The starting design is an antibody Fv set against a bacterial plasmid stabilization protein. Its heavy chain reaches the target's helices and an adjoining strand, while its light chain lies mostly over the strands.

Target: MNYAARWQLVVDRDVHKTLQRFPKKDADRILSAIAEMATNPYSGDVSKMRGEREVWRRRVGPYRIFYEVLLPQRTVHIFRLVRRTSTTY

Starting design: VH: QVQLVQSGAEVKKPGASVKVSCKASGYIHYLAQYNWMRQAPGQGLEWMGWINVLTGATKYADKFQGRVTFTLDTSISTAYMELSRLRSDDTAVYYCARGIGISPELAYWGQGTLVTVSS VL: DVVMTQSPLSLPVTLGQPASISCRSSQSLRLTRTITLLHWYLQKPGQSPQLLIYKVSNRASGVPDRFSGSGSGTDFTLKISRVEAEDVGVYYCMQNLGETATFGQGTKLEIK

Structure prediction before any mutation:
Amino acid sequence: MNYAARWQLVVDRDVHKTLQRFPKKDADRILSAIAEMATNPYSGDVSKMRGEREVWRRRVGPYRIFYEVLLPQRTVHIFRLVRRTSTTY
Amino acid sequence: QVQLVQSGAEVKKPGASVKVSCKASGYIHYLAQYNWMRQAPGQGLEWMGWINVLTGATKYADKFQGRVTFTLDTSISTAYMELSRLRSDDTAVYYCARGIGISPELAYWGQGTLVTVSS
Amino acid sequence: DVVMTQSPLSLPVTLGQPASISCRSSQSLRLTRTITLLHWYLQKPGQSPQLLIYKVSNRASGVPDRFSGSGSGTDFTLKISRVEAEDVGVYYCMQNLGETATFGQGTKLEIK
Repeated sequence: MNYAARWQLVVDRDVHKTLQRFPKKDADRILSAIAEMATNPYSGDVSKMRGEREVWRRRVGPYRIFYEVLLPQRTVHIFRLVRRTSTTY
Repeated sequence: QVQLVQSGAEVKKPGASVKVSCKASGYIHYLAQYNWMRQAPGQGLEWMGWINVLTGATKYADKFQGRVTFTLDTSISTAYMELSRLRSDDTAVYYCARGIGISPELAYWGQGTLVTVSS
Repeated sequence: DVVMTQSPLSLPVTLGQPASISCRSSQSLRLTRTITLLHWYLQKPGQSPQLLIYKVSNRASGVPDRFSGSGSGTDFTLKISRVEAEDVGVYYCMQNLGETATFGQGTKLEIK
């Protein structure tokens, strides 16, 4: 990637703390997904969340990355990272 | 916690280049963005730009565009700032800083590197 | 570019008295409804800058509770409820909304 990144990333402290708790292999997969968001926040296995805001969810295996797409600032704000528990919901 | 240790003071002549290093130690994440600042004697802080470790992307402040280059050596957890075509008004202490990962606040700062440009 | 303006630039204070530093931006620093990218740093004599307050009002780790930040949009204030000798130094506000960052000019706090 030369100068292709078009979006700024803002990642909350809690997301960084959560990444530290995951196995290195999984953290690397999540980091790759986050890097892709800097180029295109709408790519990958994503779903738009219900509501008035541009809130999105990206799936990475058992993990979910929650983020906002802030068009005026050309910024992706990543505010939550969770590991999915097995449920039938 | 991250500790940032910068290379030592440098004395340069006008027209030369300088390369300042910023080595991160302790707990390290690849999700990082290094910011570079400088502070001329008796003056305030001036932002020079950033480099993102994850993407390799850079942003340079307009004032330094064309004269400054940021690079990384991830194998030794080190960021570099190179400033070319030095002038006497480039005399300053140069700092690197980063957040917790790429969080926007700059929680970790290097000790500073004095660069003196004199004939 | 976003211009950051601090006042006062020089702030002599008697020990134990409150202190207040103003920072104004030429543009709104809001990222979201709940996040504004305005931060405060202290540079003690002979030291590197250190983070005091981030995102307007959040104290950094180890920062005493006599430091507080407030403000919205374009107008921000750093307050010290009771100044101590260790608070001497230069205070900077900084914005980093978008791709670039800008520091204020600095406020030098001195004990009278």

All structures and binding verdicts here come from computation, not experiment. Numbering is sequential along each chain.

Heavy Leu54 rests on target Leu31, Ile34 and Ala35, and heavy CDR3 runs past target Leu9, Val10, Arg13 and His16. Light CDR1 covers target Leu70, and light CDR3 meets target Gln8 and Gln73. Each variant is built from and compared with the parent, the best design so far.

Problem: Heavy Ile102, in CDR3, lies against target Leu9. Is the design predicted to bind worse than the parent after heavy Ile102→Gly?

Solution: No, it is predicted to bind better, and becomes the parent. Glycine only grazes target Leu9, Val10 and Val11. Removing the side chain may let the loop sit more comfortably beside this strand.

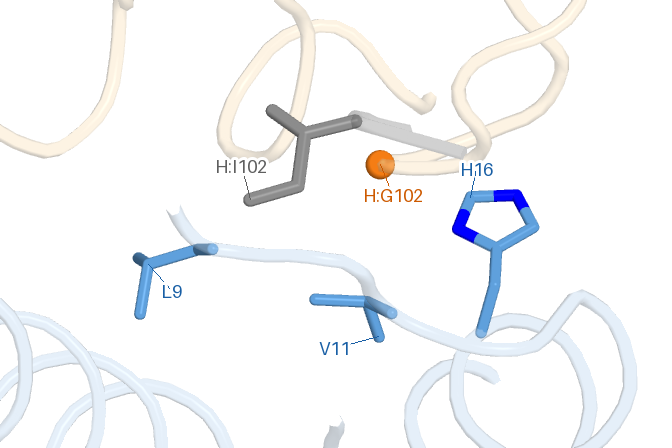
Heavy Ile102→Gly near target Leu9, Val11 and His16, with the old side chain gray, the new residue orange and the target blue. Here and below, any dashes link polar atoms that lie close in one sampled model; the text counts only contacts that most of the models share.

Problem: Heavy Gly102 skims that strand, light Lys55 brushes target Asp12, and light Leu97 contacts target Gln73. Would a variant with heavy Gly102→Tyr, light Lys55→Asn and light Leu97→His bind better or worse?

Solution: Worse, by prediction, so the parent stays. Tyrosine presses on target Leu9 and Val11, histidine keeps target Gln73, and asparagine finds no lasting partner. Renewed bulk beside the strand is a plausible cost, though three mutations share the result.

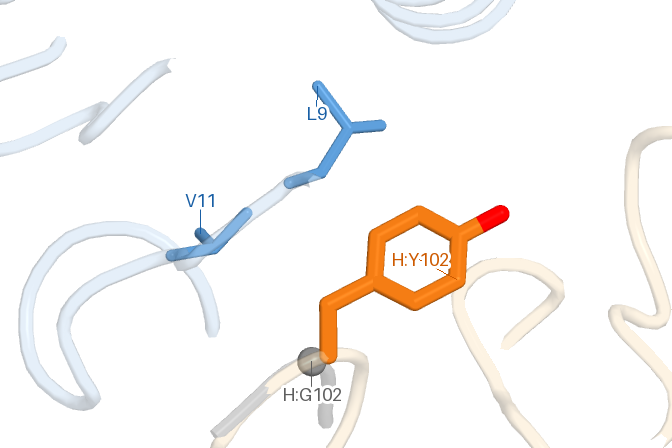
Heavy Gly102→Tyr beside target Leu9 and Val11.

Problem: Light Leu31, in CDR1, covers target Val10, Leu70, Gln73 and Thr75, while light Glu99, in CDR3, hardly reaches target Arg6 and Gln8. Does the variant with light Leu31→Ser and Glu99→Leu bind more tightly than the parent?

Solution: Yes, far more tightly in the model, and both mutations are kept. Serine retains target Leu70, and the new leucine packs against target Trp7 and Gln8. The binder shifts, bringing heavy Trp50 onto target Ala5 and heavy Thr55 into a backbone hydrogen bond with target Tyr3. Less bulk at one site and more hydrophobic surface at the other may together permit this seating.

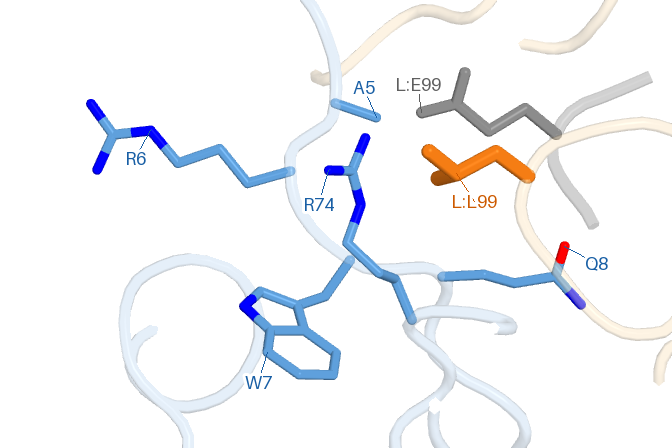
Light Glu99→Leu with target Ala5, Arg6, Trp7, Gln8 and Arg74.

Problem: Light Ile35, in CDR1, touches target His77, and light Tyr54, in the framework, touches target Arg13. With light Ile35→Tyr and Tyr54→Gln, would you expect a stronger or weaker binder?

Solution: Much weaker, as computed, and neither is kept. The new tyrosine holds target His77 and hydrogen-bonds to target Asp12, but glutamine makes no stable contact. Heavy CDR2 loses contacts with target Tyr3 and Ala5, suggesting that local gains come at a distant cost.

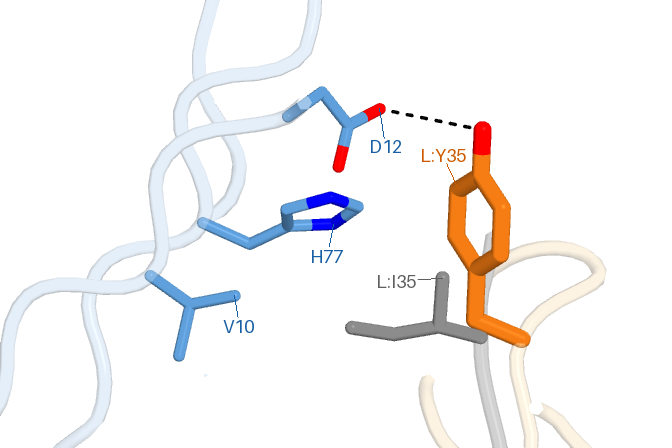
Light Ile35→Tyr among target Val10, Asp12 and His77.

Problem: Heavy His29 hydrogen-bonds to target His16, heavy Ala57 sits on target Tyr3 and Ala5, and heavy Ile100 meets target Arg13. Is binding worse after heavy His29→Asp, Ala57→Ser and Ile100→Ser?

Solution: No, predicted binding is about the same, and the parent stays. Heavy Ser57 preserves alanine's contacts, while the other two new residues just brush target His16. Heavy Leu31 now packs against that histidine, perhaps compensating.

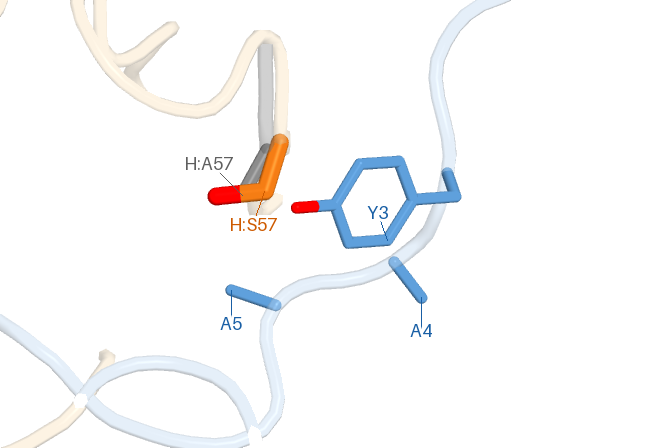
Heavy Ala57→Ser beside target Tyr3, Ala4 and Ala5.

Problem: Heavy Ala57, in CDR2, contacts target Tyr3 and Ala5, and light Ile35 contacts target His77. Would heavy Ala57→Pro with light Ile35→Val bind better or worse?

Solution: Far worse than the parent, by prediction, so both are dropped. Valine keeps target His77, but proline meets target Arg6 instead, and heavy Thr55 and Thr58 lose backbone hydrogen bonds to target Tyr3. Proline's constrained backbone may distort this pairing, although it is not tested alone.

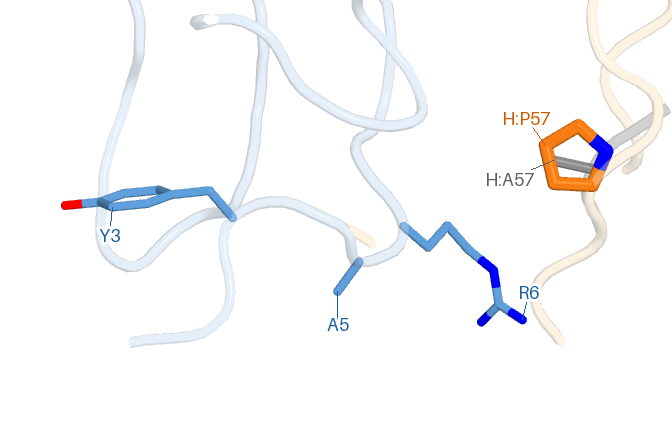
Heavy Ala57→Pro with target Tyr3, Ala5 and Arg6.

Problem: Heavy Ile100 touches target Arg13, light Ser31 touches target Leu70, and light Leu99 lies on target Trp7 and Gln8. Does the variant with heavy Ile100→Glu, light Ser31→Leu and light Leu99→Gly bind more tightly?

Solution: No, less tightly in the model, and the parent stands. Glutamate contacts target Arg13 and His16, leucine regains its broad starting patch, and glycine scarcely reaches target Gln8. The binder shifts and loses contacts with target Tyr3 and Ala5, which probably outweighs the gains.

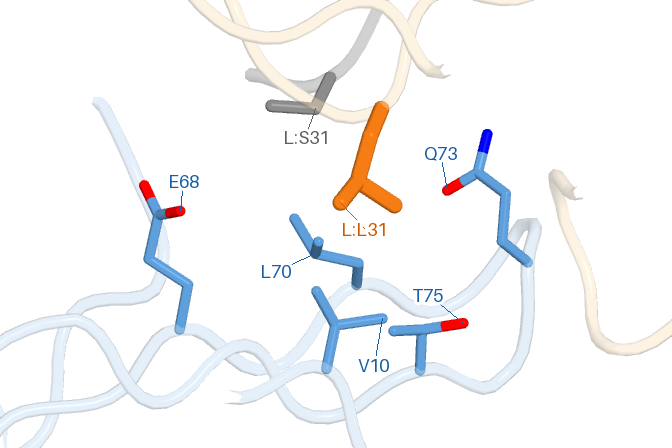
Light Ser31→Leu among target Val10, Glu68, Leu70, Gln73 and Thr75.

Problem: In this parent, heavy Gly102 forms a backbone-to-backbone hydrogen bond with target Val11, and light Leu37 grazes target Val10. Would heavy Gly102→Ile with light Leu37→Ile make a stronger or weaker binder?

Solution: Much weaker, as modelled, so neither is kept. Light Ile37 still grazes target Val10. Heavy Ile102 packs against target Leu9 and Val11, but both it and heavy Ser103 lose their backbone bonds to that valine. The branched side chain probably holds the backbones apart.

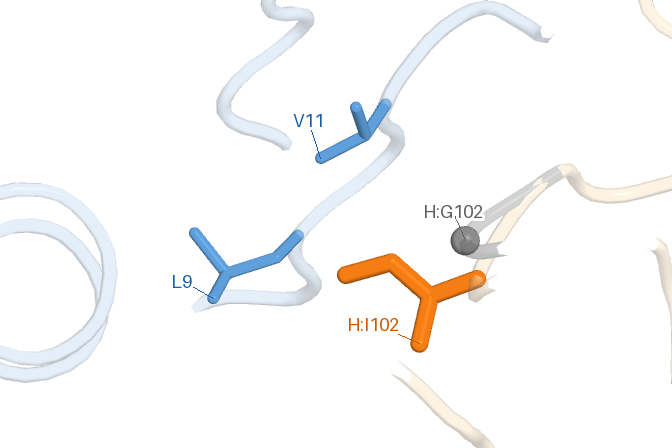
Heavy Gly102→Ile beside target Leu9 and Val11.

Problem: Light Tyr54 leans on target Arg13. Is the design a worse binder after light Tyr54→Phe?

Solution: No, it is predicted to bind about the same, and the parent remains. Phenylalanine, lacking the hydroxyl, has no persistent target contact, and heavy Glu105 also stops packing against target Arg13. Packing on this arginine appears to contribute little.

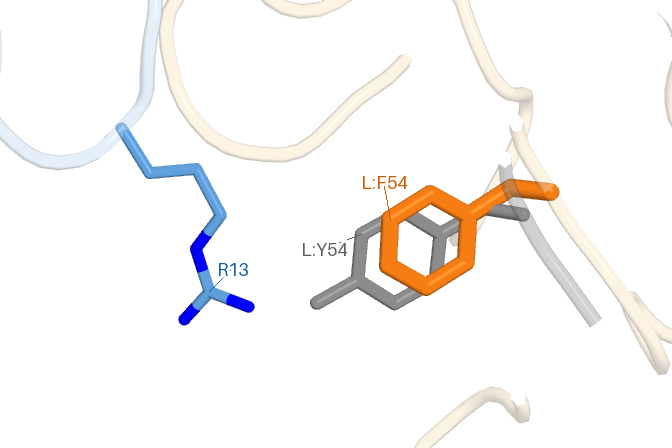
Light Tyr54→Phe near target Arg13.

Problem: Heavy Ala57 rests on target Tyr3 and Ala5, and light Ser31 on target Leu70. Would heavy Ala57→Ser with light Ser31→Leu bind better or worse?

Solution: Far worse, by prediction, and both are discarded. Leucine covers target Val10, Leu70 and Thr75, while serine moves to target Arg6 and heavy CDR2 loses contacts with target Asn2, Tyr3 and Ala5. Heavy Ser57 is tolerated in an earlier combination, so suspicion falls on the leucine's bulk.

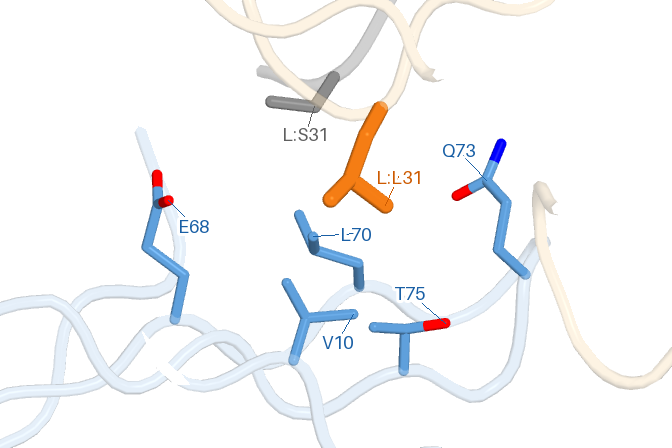
Light Ser31→Leu with target Val10, Glu68, Leu70, Gln73 and Thr75.

Problem: Light Arg33 packs against target Glu68 and Phe79, and its backbone hydrogen-bonds to that glutamate. Does a variant combining light Arg33→Lys with the same heavy Ala57→Ser and light Ser31→Leu bind more tightly than the parent?

Solution: No, far less tightly in the model, so the parent stays. Lysine finds no steady partner, serine only brushes target Arg6, and leucine contacts target Leu70, Gln73 and Thr75. Hydrogen bonds to target Tyr3 disappear again, consistent with light Leu31 disfavoring the parent's seating.

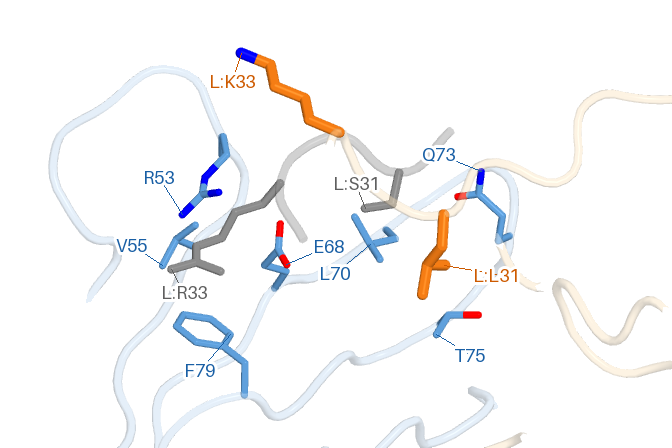
Light Ser31→Leu and Arg33→Lys near target Arg53, Glu68, Leu70, Gln73, Thr75 and Phe79.

Problem: Heavy Leu54 covers target Leu31, Ile34 and Ala35, heavy Gly102 bonds to target Val11, and light Thr34 skims target Glu68 and His77. Would heavy Leu54→Ile, heavy Gly102→Met and light Thr34→Tyr give a stronger or weaker binder?

Solution: Weaker, as computed, and none is kept. Isoleucine retains only target Ala35, and tyrosine makes no lasting contact. Methionine packs against target Leu9 and Val11 with the backbone bond intact. Poorer packing on the helix may therefore contribute, though no mutation is isolated.

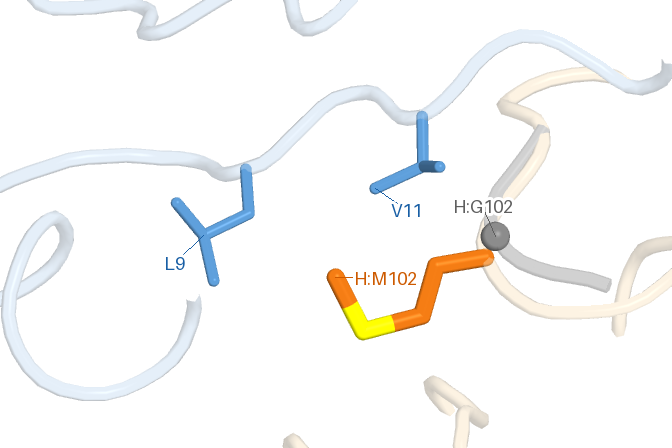
Heavy Gly102→Met beside target Leu9 and Val11.

Problem: Heavy Gly56 grazes the target's first three residues, heavy Glu105 forms a salt bridge with target Arg13, and light Thr32 hydrogen-bonds to target Arg53 and Glu68. Is binding worse after heavy Gly56→Tyr, heavy Glu105→His and light Thr32→Trp?

Solution: No, predicted binding is about the same, leaving the parent in place. Tyrosine contacts target Asn2 and pairs backbones with target Tyr3, tryptophan covers target Glu52, Val55 and Glu68, and histidine disengages. New packing may offset the lost polar contacts.

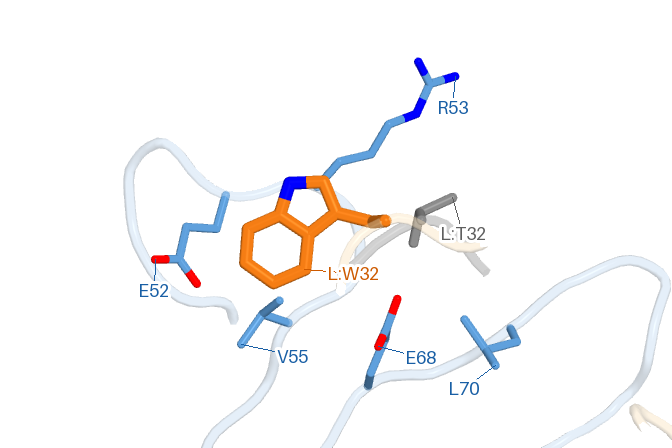
Light Thr32→Trp among target Glu52, Arg53, Val55, Glu68 and Leu70.

Problem: Heavy Trp50, in CDR2, lies against target Ala5 and Gln8. Would the heavy Trp50→Val variant bind better or worse?

Solution: Worse than the parent, by prediction, so tryptophan stays. Valine holds no stable contact, and heavy Thr55 and Ala57 lose their grip on target Tyr3. The large ring likely supports the loop's placement.

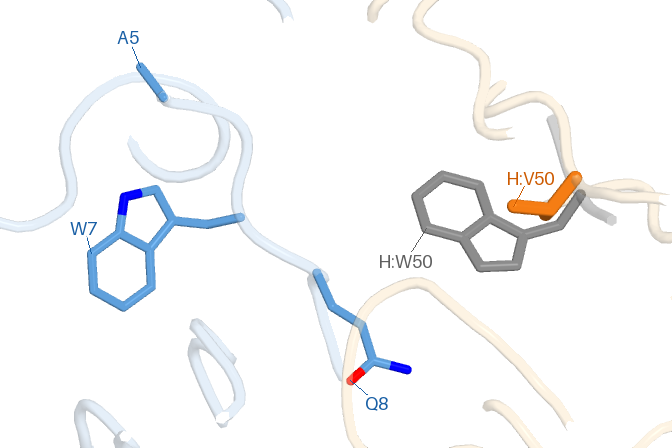
Heavy Trp50→Val near target Ala5, Trp7 and Gln8.

Problem: Heavy His29 bonds to target His16, heavy Asn52 in CDR2 hardly reaches target Leu9, and heavy Ile100 touches target Arg13. Does the variant with heavy His29→Asp, Asn52→Leu and Ile100→Ser bind more tightly?

Solution: Yes, more tightly in the model, and all three are kept. Leucine packs against target Leu9, aspartate brushes target His16, and serine has no steady contact. Light Leu99 gains target Ala5 and Arg6 while releasing target Gln8. Since heavy Asp29 and Ser100 also appear in a neutral combination, the new hydrophobic pairing of leucines is the likeliest cause.

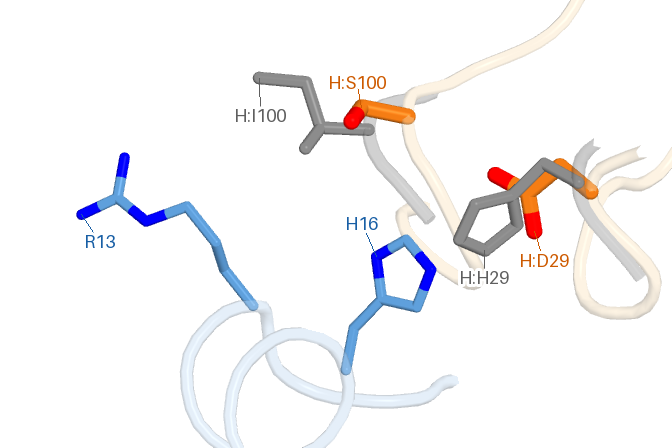
Heavy His29→Asp and Ile100→Ser near target Arg13 and His16.

This variant is the best overall and is predicted to bind far better than the start. It carries heavy Asp29, Leu52, Ser100 and Gly102, with light Ser31 and Leu99.

Final design: VH: QVQLVQSGAEVKKPGASVKVSCKASGYIDYLAQYNWMRQAPGQGLEWMGWILVLTGATKYADKFQGRVTFTLDTSISTAYMELSRLRSDDTAVYYCARGSGGSPELAYWGQGTLVTVSS VL: DVVMTQSPLSLPVTLGQPASISCRSSQSLRSTRTITLLHWYLQKPGQSPQLLIYKVSNRASGVPDRFSGSGSGTDFTLKISRVEAEDVGVYYCMQNLGLTATFGQGTKLEIK

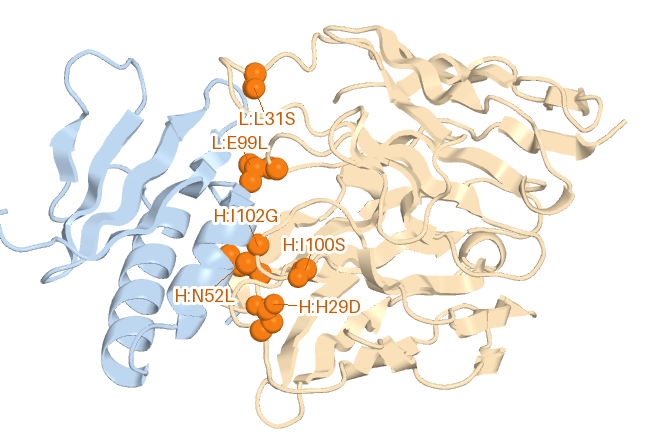
The final complex, with the target pale blue, the binder pale orange and side chains that differ from the start as orange spheres.

The predictions favor a binder whose backbone lies close along the target's N-terminal loop and the strand that follows. Heavy Gly102 pairs with target Val11, while heavy Thr55 and Thr58 hydrogen-bond to target Tyr3, with a small residue at heavy position 57 between them.

Around those bonds, they favor hydrophobic side chains: heavy Trp50 on target Ala5, heavy Leu52 on target Leu9, heavy Leu54 on the helix around target Ile34, and light Leu99 on target Trp7. A small serine is preferred at light position 31, whereas contacts with target Arg13 look dispensable.

The predictions argue against bulk at heavy position 102 and against shrinking heavy Trp50. On evidence from combined mutations, they also disfavor proline at heavy position 57 and leucine at light position 31. Extra local packing is not expected to help when it pulls heavy CDR2 away from target Tyr3 and Ala5.